Researcher: The target is a peptidyl-prolyl cis-trans isomerase from Phycisphaerae: METAVAYPQAIIETDKGTITVELWDDVAPNHVKNMLDLGAKGFYDGLGFHRILDNFVIQGGCPNTKEGANGMPGTGGPGYNVNAEFNDKQHEEGVLSMARSADPNSAGSQFFICLSRGGCQHLDGEYTAFGKVIDGMDVVEAIAGVKKDGNGFPEGEMPRMTGGIKAVETA

The starting nanobody, numbered sequentially along its chain, is: QVQLVESGGGLVQAGGSLRLSCAASGFTFRFLDMYWYRQAPGKEREWVAAIIVLSDTEEYADSVKGRFTISRDNAKNTVYLQMNSLKPEDTAVYYCYVKAGRDYWGQGTQVTVSA

Modeller: All structures and binding outcomes here are computed predictions, not measurements.

Researcher: The first variant combines I52Y, E59V and A100T. Binder I52 and E59 rest against target S101 and A102, E59 also hydrogen-bonding to the A102 backbone, while binder A100 touches target H122. Is binding increased, decreased or unchanged?

Modeller: Predicted binding is greatly decreased, and no reliable pose emerges. Tyrosine may crowd the target loop, and valine cannot make glutamate's hydrogen bond, but no edit can be blamed individually.

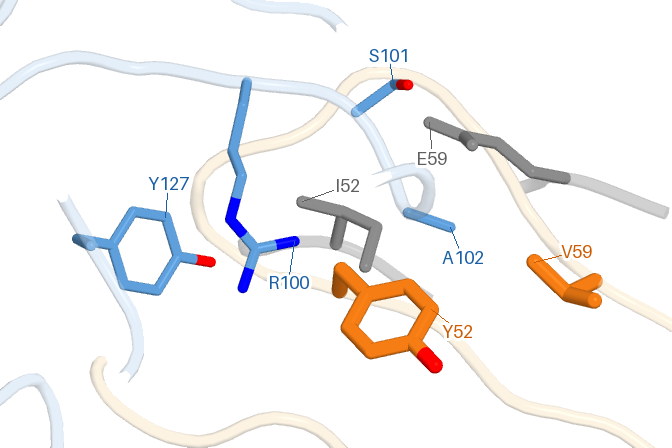
Binder edits I52Y and E59V beside target R100, S101, A102 and Y127, with old side chains gray, new ones orange and target residues blue. In every panel, a dashed line is a polar contact in that particular model; the text follows the consensus of the predictions, so the two can differ.

Researcher: Binder D33, in CDR1, hydrogen-bonds to target Y127. True or false: D33F makes a weaker binder.

Modeller: True, it is predicted to be far weaker, with no dependable placement. Phenylalanine probably removes a useful hydrogen bond while forcing bulk into a polar spot.

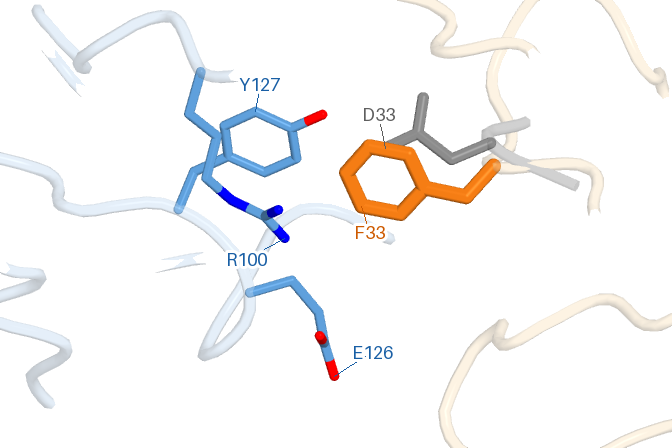
D33F near target R100, E126 and Y127.

Researcher: Binder F31 lies against target N55, F56 and G119, and its backbone hydrogen-bonds to target H122. Where does F31E stand relative to the parent?

Modeller: Behind it in the predictions, and its position is uncertain. A charged carboxylate is likely a poor substitute for a ring beside target F56.

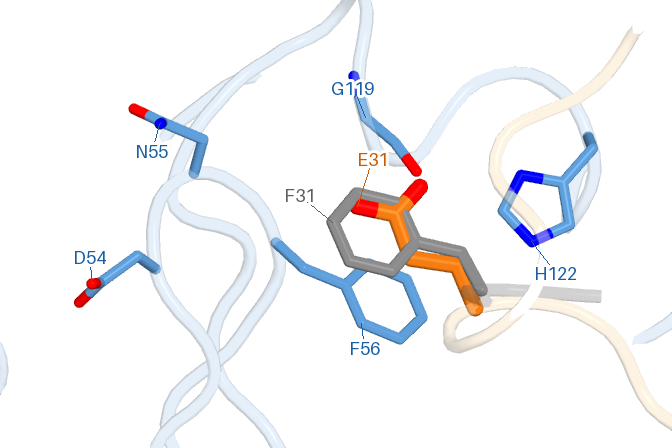
F31E with target D54, N55, F56, G119 and H122.

Researcher: Binder L54, in CDR2, nestles among target F56, V57, Q59, F112 and Y127, with a backbone hydrogen bond to Q59. Does L54S hurt binding?

Modeller: Yes, it hurts predicted binding, and the complex becomes uncertain. Small, polar serine presumably leaves this largely hydrophobic pocket underfilled.

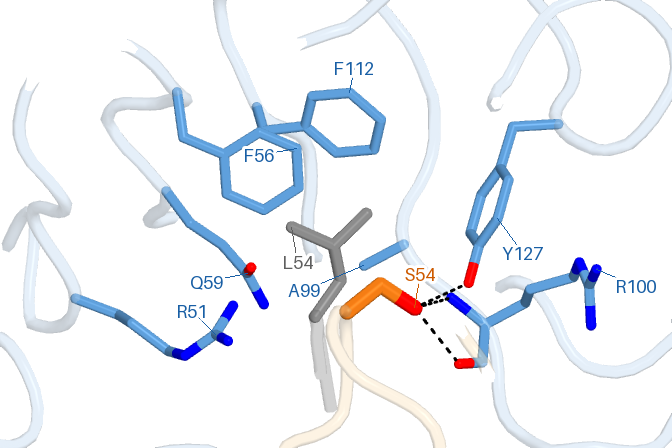
L54S among target R51, F56, Q59, F112 and Y127.

Researcher: Take F31N, D33I and D56H together. Binder F31 and D33 meet target F56 and Y127 respectively, while binder D56 forms a salt bridge with target R51 and a hydrogen bond to N151. Better, worse or the same?

Modeller: Much worse, as modelled, without a trustworthy pose. Losing the ring at 31 and the carboxylate at 33 fits the earlier single edits, though the effect of D56H cannot be separated out.

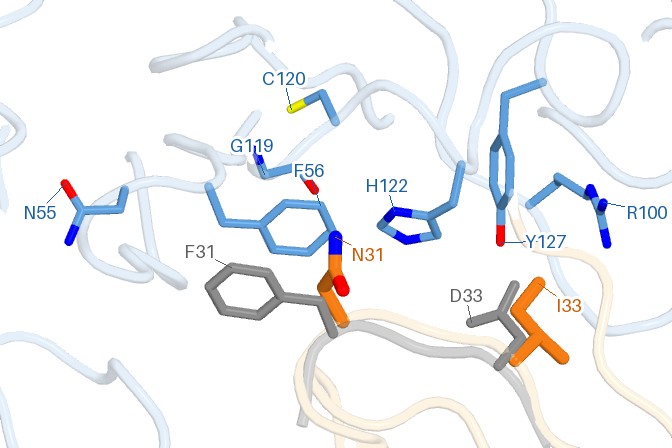
F31N and D33I laid onto the parent's pose, near target N55, F56, H122 and Y127.

Researcher: Now Y35L, I52L and L54Y. Binder Y35 only grazes target R100 and A102, I52 lies on the same loop, and L54 fills the pocket by target F112. How would you classify the effect?

Modeller: A large predicted decrease, with no settled binding position. Tyrosine may be too big for the pocket, although the other edits could contribute.

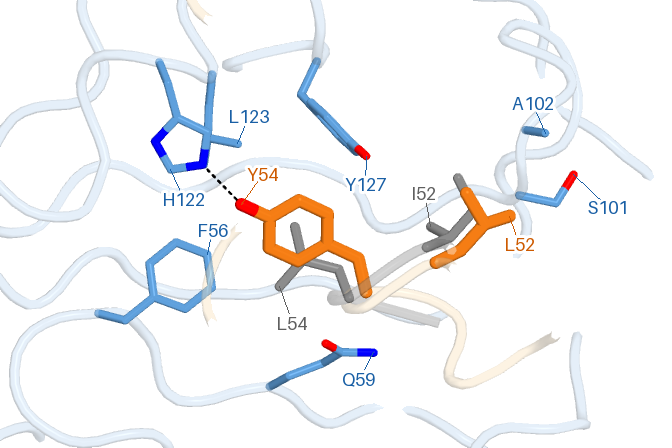
L54Y and I52L with target F56, Q59, S101, A102 and Y127.

Researcher: D56N neutralizes the binder aspartate that pairs with target R51 and hydrogen-bonds to N151. True or false: it weakens binding.

Modeller: False, predicted binding strengthens, and this variant becomes the parent. Binder N56 still leans on target R51, but the salt bridge and the N151 bond are absent. Those losses don't explain a gain. Perhaps a neutral amide costs less to withdraw from water.

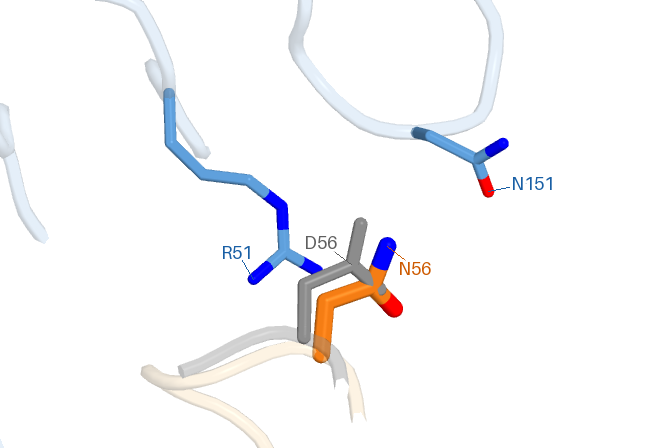
D56N beside target R51 and N151.

Researcher: F31I replaces the binder ring lying against target N55, F56 and G119 with a branched hydrophobic side chain. Where does it stand?

Modeller: Far behind the parent in predicted binding. I31 touches target F56, G119 and H122 and keeps the backbone bond, but loses N55. Elsewhere, binder L54 gains target L123, while binder A100 leaves H122. Considered with F31E, this suggests the site prefers a flat aromatic ring, and that hydrophobicity alone is insufficient.

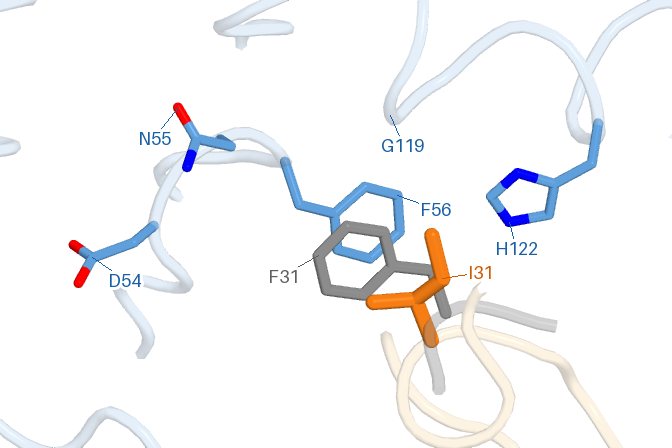
F31I with target D54, N55, F56, G119 and H122.

Researcher: Binder E58, in CDR2, has no persistent contact with the target. Does E58M hurt?

Modeller: No, predicted binding is essentially unchanged, and the edit is not kept. Methionine makes no lasting contact either, which probably explains the indifference.

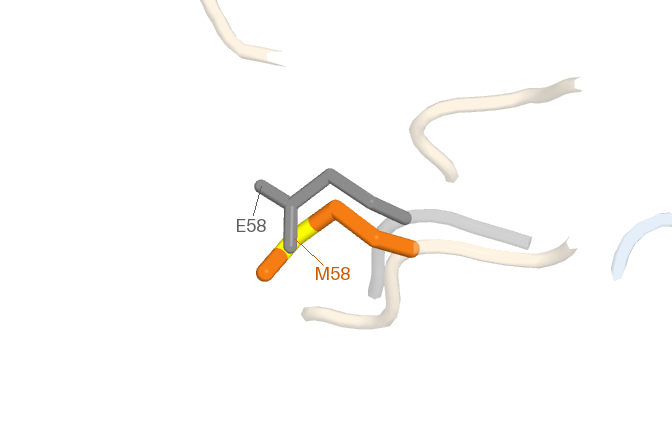
E58M, with no target residue close enough to draw.

Researcher: Consider F31Y, K99V and A100D. Binder F31 sits by target N55, F56 and G119, while in CDR3, K99 touches target E126 and A100 touches H122. Better, worse or the same?

Modeller: Better in the predictions, so all three edits carry forward. Y31 lies against target L53 and F56, keeps the backbone bond to H122 and adds a hydrogen bond to the target D54 backbone. V99 still touches E126, D100 only brushes H122, and binder L54 gains target L123. Keeping the ring probably preserves packing, but this variant cannot show which edit helps.

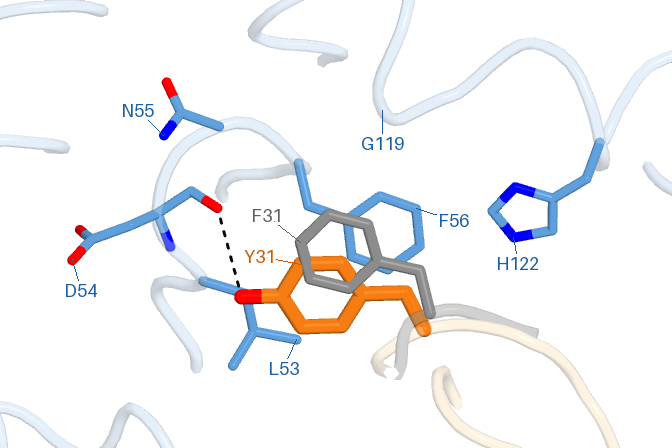
F31Y with target L53, D54, N55, F56, G119 and H122.

Researcher: Binder L54 now contacts target F56, V57, F112, L123 and Y127. Does L54W increase binding, decrease it or leave it unchanged?

Modeller: It sharply decreases predicted binding, leaving no credible pose. Tryptophan likely overfills the pocket. Since serine also loses ground, leucine seems close to the size the pocket accepts.

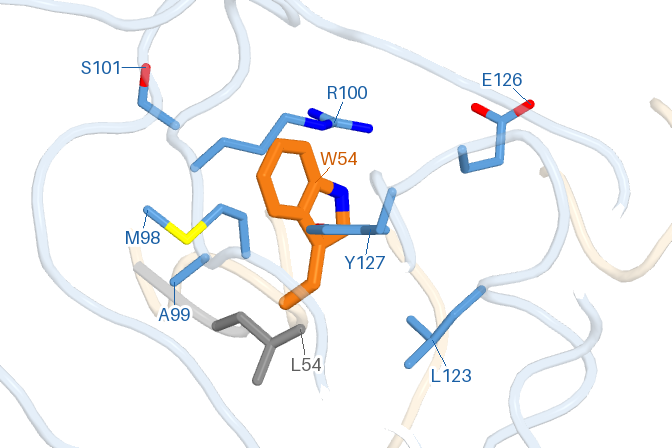
L54W laid onto the parent's pose, near target A99, R100, L123 and Y127.

Researcher: I52V shortens the binder side chain resting on target S101 and A102. True or false: it makes a weaker binder.

Modeller: False; predicted binding barely shifts, and the parent keeps isoleucine. Valine reaches the same residues, so the extra carbon appears dispensable.

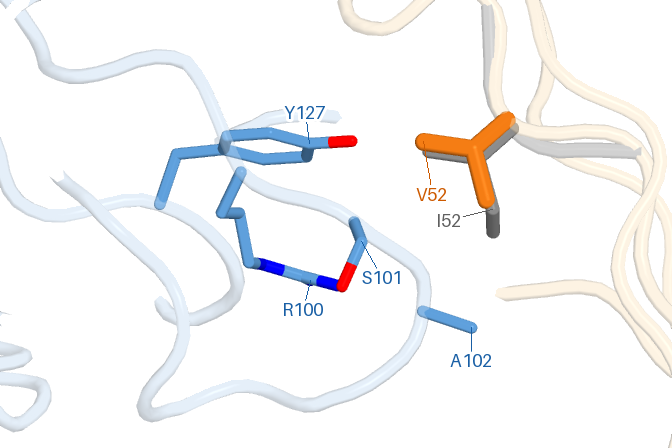
I52V near target R100, S101, A102 and Y127.

Researcher: Binder L32 touches target H122, L54 occupies the pocket, and V99 touches target E126. Where does a variant with L32V, L54G and V99P stand?

Modeller: Far behind the parent by prediction, with no convincing placement. Glycine would empty the pocket and proline could distort CDR3, but their shares and that of L32V are unresolved.

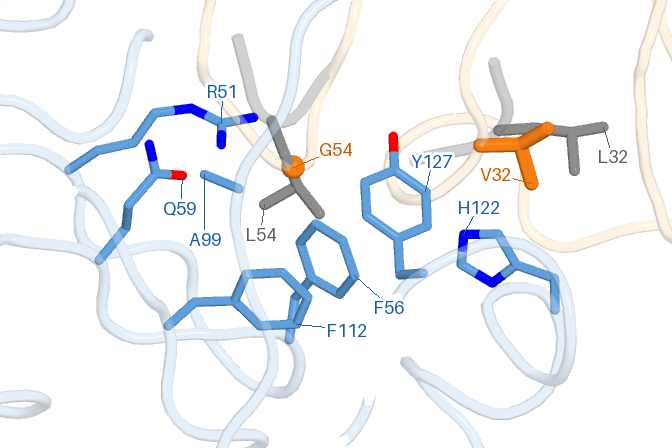
L54G and L32V with target F56, Q59, F112, H122 and Y127.

Researcher: L32H changes just that binder leucine against target H122. Does it hurt binding?

Modeller: No, it is predicted to help, and it joins the parent. H32 stays against target H122, and binder D100 gains a hydrogen bond to target Q121. A polar ring may suit the neighboring histidine, or help position CDR3 for that bond.

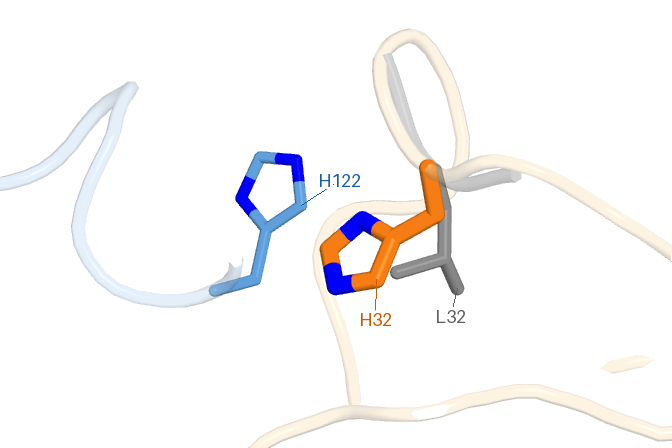
L32H beside target H122.

Researcher: Y31F removes the hydroxyl from the binder ring that touches target L53 and F56 and hydrogen-bonds to the target D54 backbone. Better, worse or the same?

Modeller: About the same, as computed, so tyrosine stays. F31 returns to target N55, F56 and G119, keeping the backbone bond to H122. The hydroxyl seems optional, which suggests the earlier combined gain owes more to the CDR3 edits.

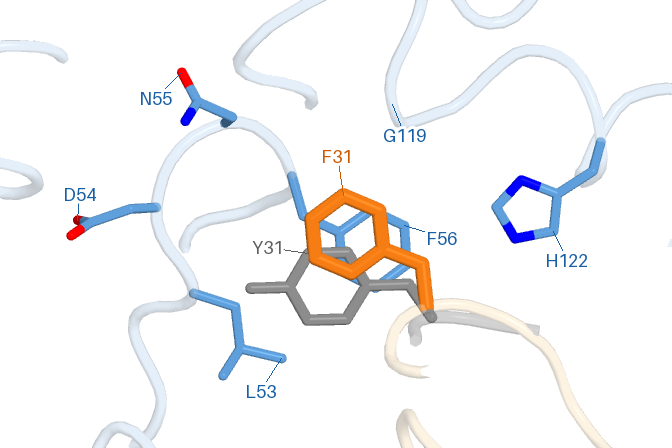
Y31F with target L53, D54, N55, F56, G119 and H122.

Researcher: Binder S55, in CDR2, only skims target G74, R100 and S101. How would you classify S55A?

Modeller: Predicted binding is increased, and the edit is kept. A55 lightly touches target R100 and S101, while binder L54 loses contact with target Y127. The contacts offer no clear explanation, though shedding a hydroxyl with no evident target partner might help.

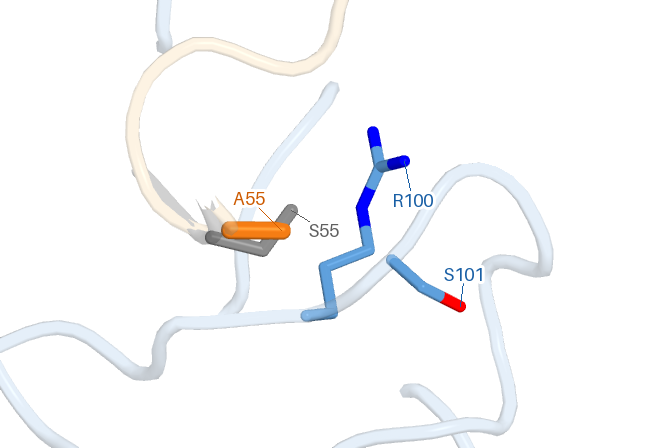
S55A beside target R100 and S101.

Researcher: Take Y31M, L54R and N56G. Binder Y31 lies on target L53 and F56, L54 meets target F56, Q59 and F112, and N56 touches target R51 and now hydrogen-bonds to N151. True or false: this variant binds more weakly.

Modeller: True, it is predicted to be much weaker, and no reliable complex forms in the model. It removes the ring, puts a charge in the hydrophobic pocket and deletes the amide. Any of these could contribute.

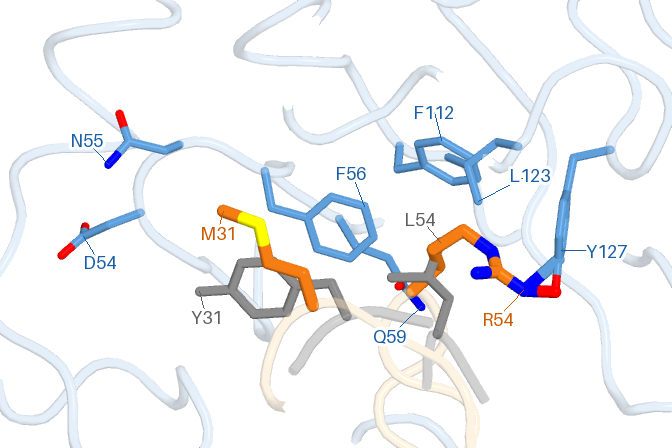
L54R and Y31M with target D54, N55, F56, Q59, F112 and Y127.

Researcher: Which design is best overall?

Modeller: The one carrying F31Y, L32H, S55A, D56N, K99V and A100D. It has a confidently modelled interface and is predicted to bind far better than the start: QVQLVESGGGLVQAGGSLRLSCAASGFTFRYHDMYWYRQAPGKEREWVAAIIVLANTEEYADSVKGRFTISRDNAKNTVYLQMNSLKPEDTAVYYCYVVDGRDYWGQGTQVTVSA

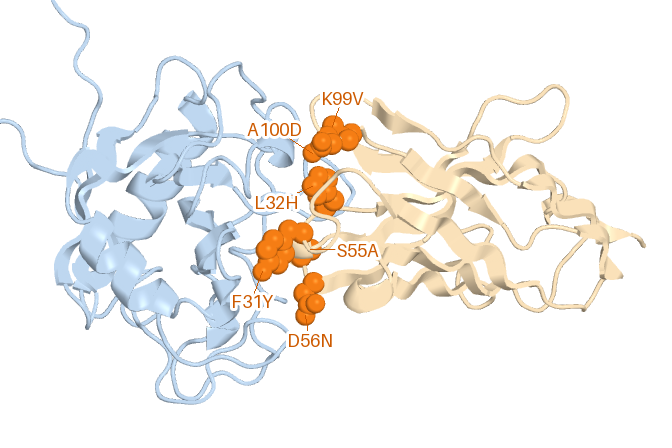
The whole final complex, with the target pale blue, the binder pale orange and side chains that differ from the start as orange spheres.

Researcher: What does this target want from a binder?

Modeller: The predictions favor leucine at binder 54, in the pocket lined by target F56, Q59 and F112. They also favor an aromatic ring at binder 31 against target F56, and aspartate at 33 bonding to target Y127. Backbone hydrogen bonds link binder 31, 53 and 54 to target H122, R51 and Q59 respectively.

Around that core, they favor histidine at binder 32 against target H122, alanine at 55, and asparagine over aspartate at 56 beside target R51. Isoleucine or valine at 52 suits target S101 and A102. Binder E59 bonds to that loop but is never edited alone, and the same caution applies to V99 by target E126 and D100 by Q121.

The predictions argue against a much smaller or larger residue at binder 54, a nonaromatic one at 31, and a bulky hydrophobe at 33.